# A nanobody against a bacterial DsrE family protein

An arginine near the end of a helix is the landmark of this site on a bacterial DsrE family protein. The starting nanobody meets it with both framework and CDR2, while CDR3 lies along a neighboring loop. All structures and binding effects described here are computed, and none has been measured.

Target: MMFTRLYIGENDDLGKASFRDIIVTLSESELVPRTLVFWNNAVKACVEGSPLLATINKIERLGVRVLVAGHALDKLNLKAEMRAGKLANHFDLLDAISQVQKVVTF

Starting nanobody: QVQLQESGGGLVQAGGSLRLSCAASGTTFRIDSFGWYRQAPGKEREFVATIRDDGYADYADSVKGRFTISRDNAKNTVYLQMNSLKPEDTAVYYCAVLIAGEWSRRYWGQGTQVTVSS

A model of the two together, with the target as the first chain:
């Protein structure tokens, strides 16, 4: 499962709420993806100030691999602010994508 | 269907050690991760430790340095070595397993009682 933005569908109150709600639901689900990827603007969910940090840490402790795109953090000047997940380069991201039969992207 | 069997619980004095085991059995499956959780009377179930198939492991702060999680993939078994036990560690300990599939699914054991006396 891969997120590239902080919303699902449109960048409005509904889309932002849907993004937060699906992350919370993953932390409570008995059915989960093998790997959760935060890429592009979605890396902001994993940095200082994000309301989702505790939830993402909980997802990782449930056994889900959580990857955060390092190049996206660099471009956004947020690498030092990362507080959840594991730093991943493009090879790590490609390797994780290649290990699954389906990639669901939001 | 996956079945989980915890063992190794019991009564131990403070400062003592126990080793918990959890064996996964059933139809053919691949295990993405094992976890240990615990629930004391009147409290919510809490995370203790996790170990993934890639070697990632994590612990609750309250058990770091005292507890060690390990797995034996040939036996589909996870272990929790619990050292320097405290009365606060008294709880029912639950094994959890994340079974690989199109989506991974979590299954829970029935639990084993650990009681630490002062």
């Amino acid at each position: 499962m891969m997120f590239t933005r902080l919303y699902i569908g449109e960048n409005d109150d509904l889309g932002k709420a849907s993004f937060r709600d699906i992350i919370v639901t993953l932390s409570e689900s008995e059915l989960v993806p093998r790997t959760l990827v935060f890429w592009n603007n979605a890396v902001k969910a994993c940095v200082e100030g994000s309301p989702l940090l505790a939830t993402i840490n909980k997802i990782e402790r449930l056994g889900v691999r959580v990857l955060v795109a390092g190049h996206a953090l660099d471009k956004l000047n947020l690498k030092a602010e990362m507080r959840a997940g594991k730093l991943a380069n493009h090879f790590d991201l490609l390797d994780a994508i290649s290990q699954v039969q389906k990639v669901v992207t939001f | 269907q996956v079945q989980l069997q915890e063992s190794g619980g019991g009564l131990v004095q403070a400062g003592g050690s126990l080793r918990l085991s959890c064996a996964a059995s059933g139809t053919t499956f691949r295990i993405d991760s094992f976890g240990w959780y615990r629930q004391a009377p009147g409290k919510e179930r809490e995370f203790v430790a996790t170990i993934r198939d890639d070697g990632y492991a994590d612990y609750a702060d309250s058990v770091k340095g005292r507890f060690t999680i390990s797995r034996d993939n040939a036996k589909n078994t996870v272990y929790l070595q619990m050292n320097s036990l405290k009365p606060e560690d008294t709880a029912v300990y639950y094994c959890a397993v994340l079974i690989a599939g199109e989506w991974s699914r979590r299954y829970w054991g029935q639990g084993t009682q650990v009681t630490v006396s002062s």

Numbering is sequential along each chain and follows no antibody scheme. Replacements are always in the binder, and target residues are labeled as such. Each variant is built from and compared with the reference, the best design so far.

## CDR1 and CDR3 around target Gly63

Asp32→Tyr with Ser33→Gly, compared with the starting design, is predicted to reduce affinity greatly. In the reference, Asp32 forms a salt bridge with target Arg34, and Ser33 grazes target Leu62 and Gly63. The variant has no reliable docked position, so lost charge, added bulk and a looser CDR1 all remain possible causes.

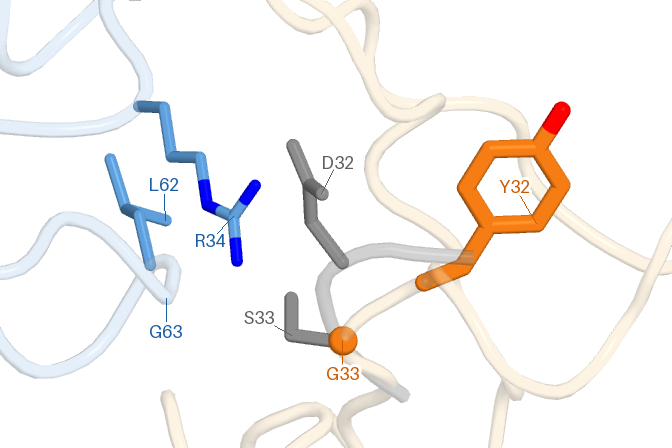
Asp32→Tyr and Ser33→Gly near target Arg34, Leu62 and Gly63, with old side chains gray, new ones orange and target residues blue. Each close-up shows one of several predicted models, with close polar atoms joined by dashes; the text follows the consensus of the predictions, so the two can differ.

What Leu98→Arg, Gly101→Leu, Arg105→Tyr and Arg106→Leu do together is boost predicted binding. Arg98 gives up leucine's packing on target Val32, stays against target Gly63 and hydrogen-bonds to the backbone of target Leu62. Tyr105 extends its position's packing from target Leu31 to Glu30, and Leu101 brushes target Arg34. Leu106 sheds a salt bridge to target Glu30 and several hydrogen bonds, so the new bond from Arg98 may be part of what compensates. This variant becomes the reference.

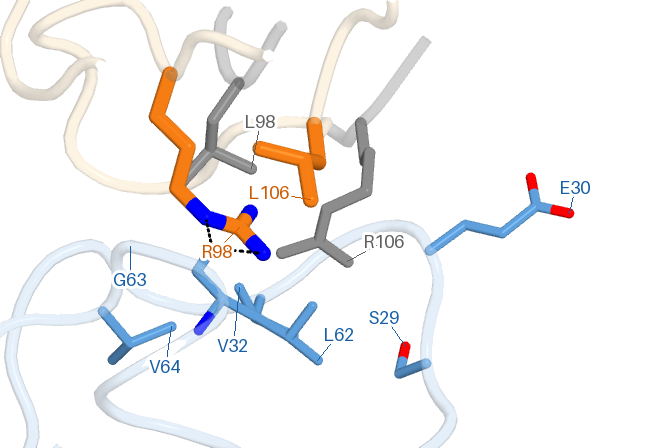
Leu98→Arg and Arg106→Leu beside target Glu30, Val32, Leu62 and Gly63.

With Asp32→Glu and Asp54→Trp, the binder is expected to bind far less avidly. Asp32 pairs with target Arg34 and Arg65 in the reference, while Asp54 only skims target Arg65 and Lys86. No dependable complex emerges; a longer acid or a bulky ring may fit this basic patch poorly.

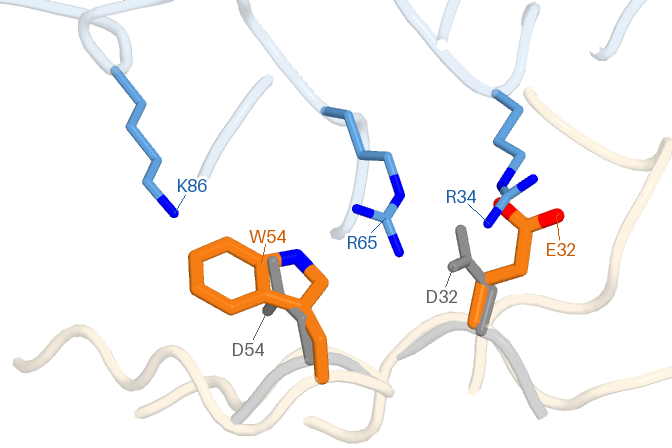
Asp32→Glu and Asp54→Trp overlaid on the reference pose, near target Arg34, Arg65 and Lys86.

## CDR3 along the target's Glu30–Arg34 loop

Once Trp103→Phe and Tyr105→Pro are made, the modelled interaction is severely undermined. Trp103 covers target Met1, Leu31, Val32 and Pro33, and Tyr105 rests on target Glu30 and Leu31. The variant's placement is uncertain. Proline could distort the backbone beside binder Ser104, which forms a main-chain hydrogen bond with target Val32.

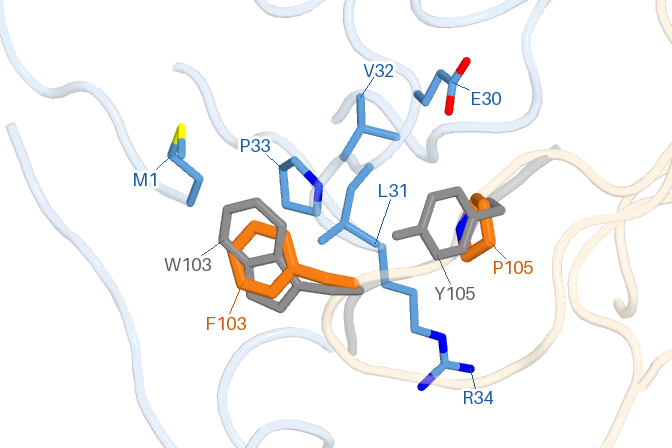
Trp103→Phe and Tyr105→Pro along target Met1 and Glu30 through Arg34.

Combining Phe34→Tyr, Trp103→Phe, Tyr105→Pro and Leu106→Arg presumably makes the binder far inferior to the reference, by prediction. Phe34 has no lasting target contact, and Leu106 lies only lightly against target Glu30 and Leu62. Restoring the original arginine does not rescue the other two CDR3 replacements, and the docking is again unresolved.

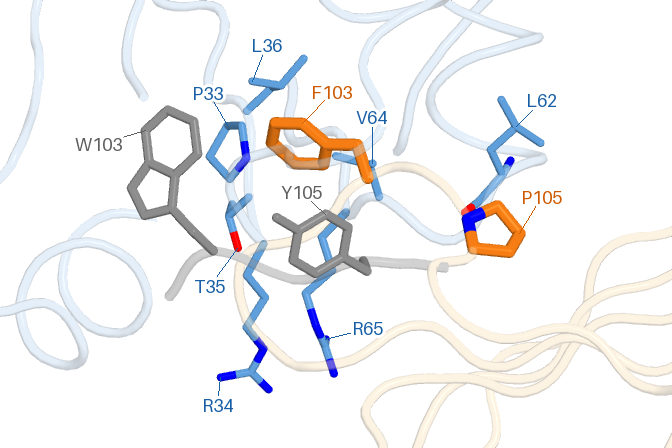
Trp103→Phe and Tyr105→Pro overlaid on the reference pose, with target Pro33, Arg34, Leu62 and Arg65.

Following Arg30→Ser, Ala57→Thr, Trp103→Phe and Tyr105→Arg, the complex shows impaired predicted binding. Phe103 reaches the same target residues as tryptophan, and Arg105 trades packing on target Leu31 for a salt bridge with target Glu30. Ser30 removes a positive charge near target Arg34 and Arg65, while position 57 stays out of contact. The smaller ring may contribute to the decline, as may two lost links: Asp32 to target Arg65, and framework Tyr37 to the backbone of target Arg61.

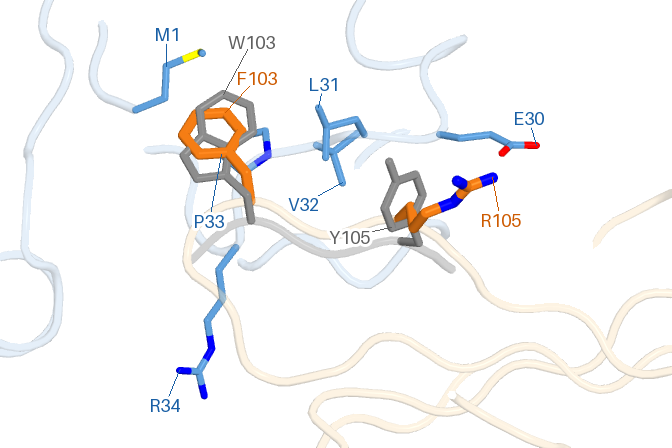
Trp103→Phe and Tyr105→Arg against target Met1, Glu30, Leu31, Val32 and Pro33.

## Across the helix end and neighboring strands

The set Ser33→Thr, Tyr56→Asp, Asp58→Leu and Trp103→Tyr is predicted to enhance affinity. Thr33 turns a glancing contact with target Gly63 into packing and a hydrogen bond to its backbone. Asp56 forms a salt bridge with target Lys86, which tyrosine hardly reached. Leu58 exchanges a salt bridge to target Arg61 for packing on target Glu60 and Arg61, whose side chains have nonpolar stems. Tyr103 loses target Met1 but still covers target Leu31, Val32 and Pro33. The gain cannot be assigned to any one replacement, and all four enter the reference.

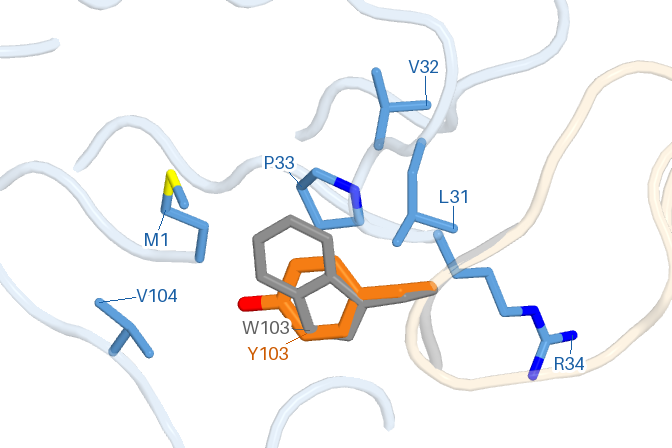
Trp103→Tyr beside target Met1, Leu31, Val32 and Pro33.

What Asp32→Glu and Arg98→Ile do is sharply reduce computed binding, leaving no trustworthy pose. Isoleucine's side chain cannot supply Arg98's hydrogen bond to the backbone of target Leu62. The longer glutamate may also disturb the fit Asp32 has against target Arg34.

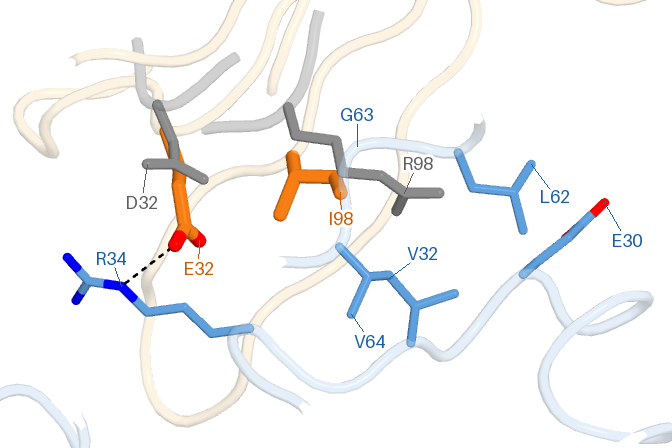
Arg98→Ile and Asp32→Glu near target Arg34, Leu62 and Gly63.

With Thr50→Glu, Arg98→Tyr, Ser104→Val and Tyr105→Leu, the binder is predicted to bind much less avidly. Thr50 lies at the edge of target Arg61, and the other three hold target Leu62, Val32 and Glu30, respectively. No convincing complex forms. Losing Arg98 is one plausible cause, and a branched valine crowding the backbone pairing at position 104 is another.

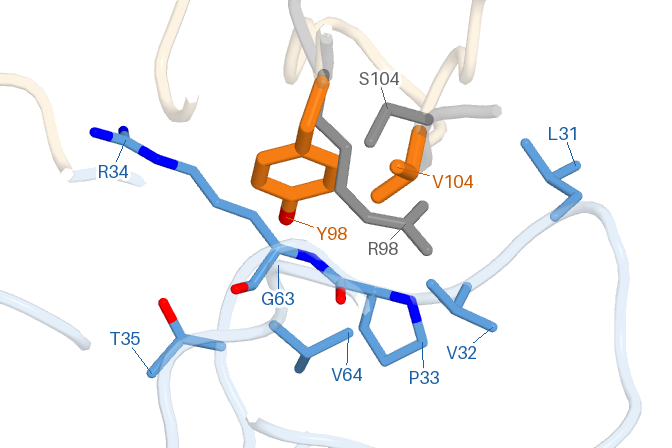
Arg98→Tyr and Ser104→Val overlaid on the reference pose, near target Val32, Pro33 and Gly63.

Once Arg52→Tyr, Leu58→Lys, Ser104→Val and Tyr105→Phe are made, the modelled interaction is badly weakened, with no settled docking. Arg52 had bonded to the backbone of target Gly63 and Val64. Lys58 would put a positive charge where leucine lay against target Arg61, and valine may again hinder the pairing with target Val32.

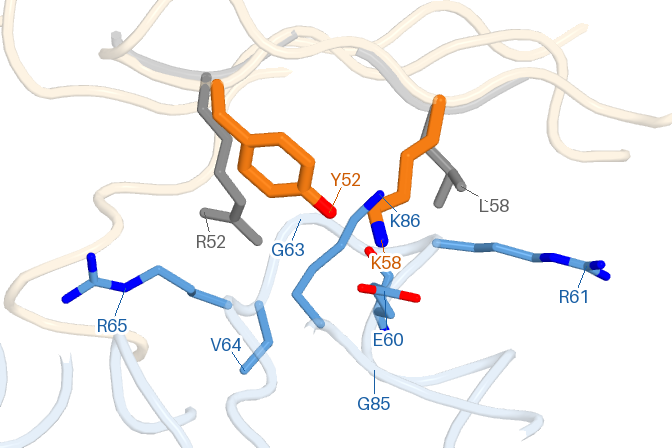
Arg52→Tyr and Leu58→Lys overlaid on the reference pose, near target Glu60, Arg61, Gly63, Val64 and Arg65.

## Charged partners: target Glu30, Arg34 and Lys86

In predicted binding, Thr33→Ser, Asp56→Ser, Tyr103→Phe and Tyr105→Arg make the binder inferior to the reference. Ser33 keeps the hydrogen bond to target Gly63 but loses the packing, and Ser56 gives up the salt bridge with target Lys86. Phe103 retains tyrosine's contacts. Arg105 again leaves target Leu31 and pairs with target Glu30, apparently too little to offset the losses.

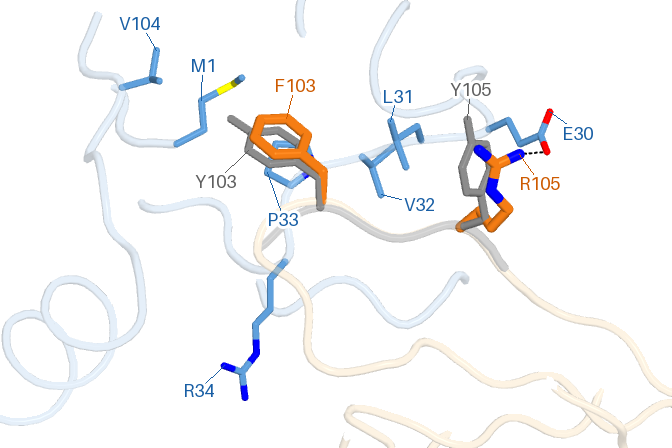
Tyr103→Phe and Tyr105→Arg beside target Glu30, Leu31, Val32 and Pro33.

Following Asp32→Thr and Tyr105→Arg, the complex shows improved predicted binding. Arg105 makes the same salt bridge with target Glu30, this time with Thr33, Asp56 and Tyr103 intact, and Leu106 settles against target Leu62. Thr32 only brushes target Arg34, which loses its salt bridges to both Asp32 and Asp53. Those pairings therefore seem dispensable here. Both replacements are carried into the reference.

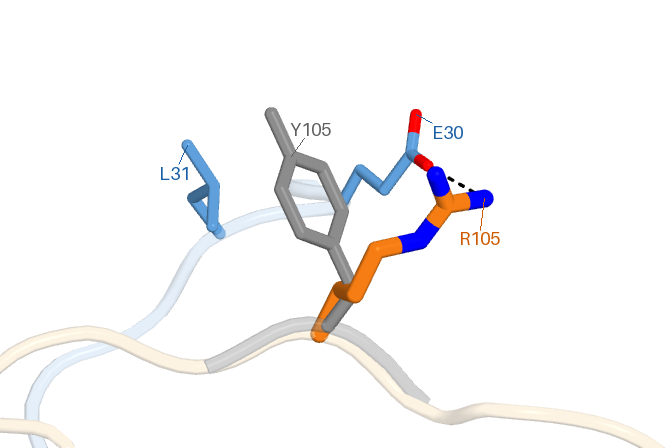
Tyr105→Arg next to target Glu30 and Leu31.

Together, Thr33→Trp, Arg52→Gln, Asp56→Ser and Leu58→Tyr are predicted to reduce affinity substantially. Trp33 packs on target Leu62 and Gly63, shifting its hydrogen bond to the backbone of target Arg61. Gln52 leaves target Arg65 to bond with the backbone of target Glu60 and Val64, and Tyr58 hydrogen-bonds to target Glu60 and Lys86. However, the salt bridges from Asp56 to target Lys86 and from Arg105 to target Glu30 disappear, along with Tyr37's hydrogen bond. The new contacts seem a poor exchange for these.

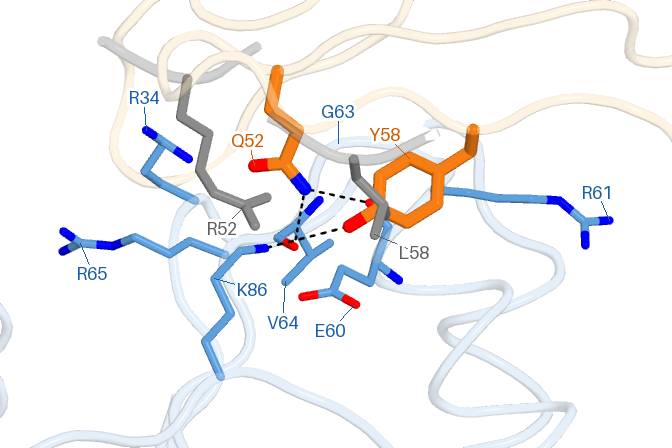
Arg52→Gln and Leu58→Tyr among target Glu60, Arg61, Val64, Arg65 and Lys86.

## CDR3 over target Val32 and Pro33

What Asp53→Gln, Leu101→Pro, Tyr103→Met and Arg105→Thr do is cut predicted binding steeply. Asp53 and Leu101 have little or no target contact, but Tyr103 lies on target Val32 and Pro33, and Arg105 pairs with target Glu30. The variant cannot be placed with confidence, perhaps because it loses both ring and charge while proline constrains the loop.

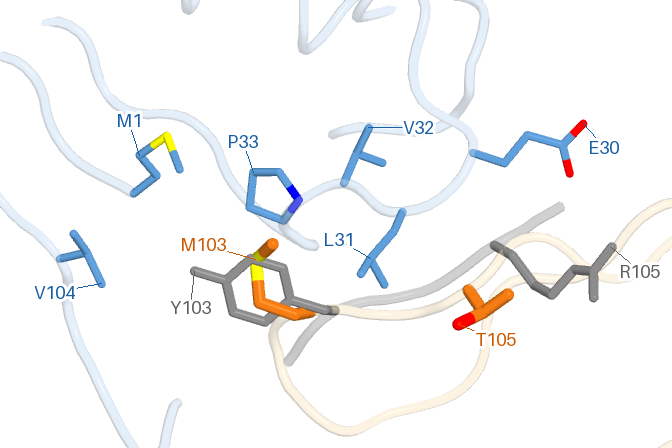
Tyr103→Met and Arg105→Thr near target Glu30, Val32 and Pro33.

With Asp54→Tyr, Ala100→Glu, Glu102→Asp and Tyr103→His, the binder is expected to bind far less avidly, and its position is undetermined. Asp54 and Ala100 are peripheral. Glu102, however, pairs backbones with target Arg34, packs on target Val100 and Gln101, and bonds to the latter's backbone. Aspartate may be too short for that reach, and histidine too polar for target Val32 and Pro33.

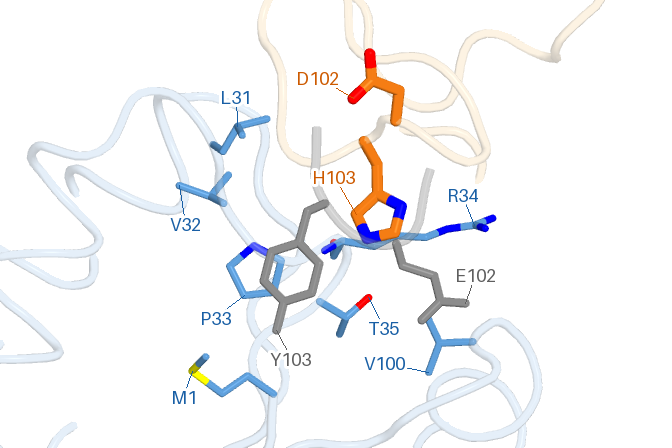
Tyr103→His and Glu102→Asp overlaid on the reference pose, near target Val32, Pro33, Arg34 and Val100.

Once Arg98→Ile and Tyr103→Arg are made, the computed interaction is heavily undermined, with no credible pose. The pair removes the side chain that bonds to target Leu62 and puts a charge on the nonpolar surface of target Val32 and Pro33. Either could account for the loss.

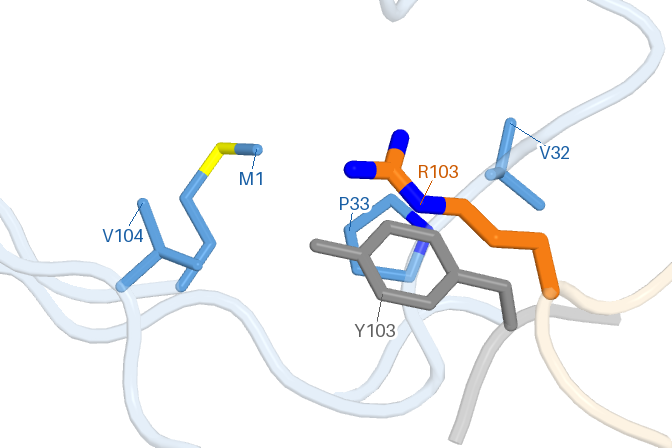
Tyr103→Arg beside target Met1, Val32, Pro33 and Val104.

## What the target favors

The best design is the variant that introduces Asp32→Thr and Tyr105→Arg. It has a confidently modelled interface and is predicted to bind far better than the starting nanobody.

Final nanobody: QVQLQESGGGLVQAGGSLRLSCAASGTTFRITTFGWYRQAPGKEREFVATIRDDGDALYADSVKGRFTISRDNAKNTVYLQMNSLKPEDTAVYYCAVRIALEYSRLYWGQGTQVTVSS

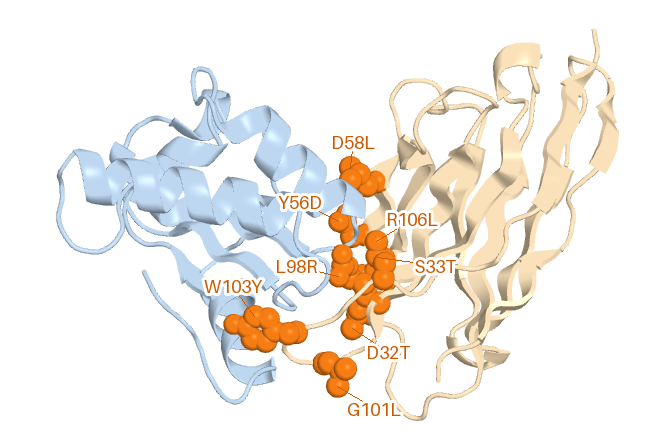
The whole final complex, with the target pale blue, the binder pale orange and side chains that differ from the start as orange spheres.

Because replacements come in groups, preferences at single positions are inferences. The predictions favor hydrogen bonds to the exposed backbone at the helix end: binder Tyr37, Arg98 and Thr33 meet target Arg61, Leu62 and Gly63, respectively. Binder Phe47, Leu58 and Leu106 supply nonpolar packing around them, and Arg52 rests on target Arg65 despite the like charge.

Along the target loop, they favor an aromatic residue at binder position 103, with tyrosine in the best design, flanked by the backbone pairings of Glu102 and Ser104. At the edges, an acid at binder position 56 suits target Lys86, and arginine at 105 suits target Glu30. Target Arg34 does not appear to need a salt bridge.

The predictions argue against replacing binder Arg98 or Arg52, and against proline at 101 or 105, valine at 104, and glutamate or tyrosine at 32. Every variant that places phenylalanine, methionine, histidine or arginine at 103 also falls behind its reference.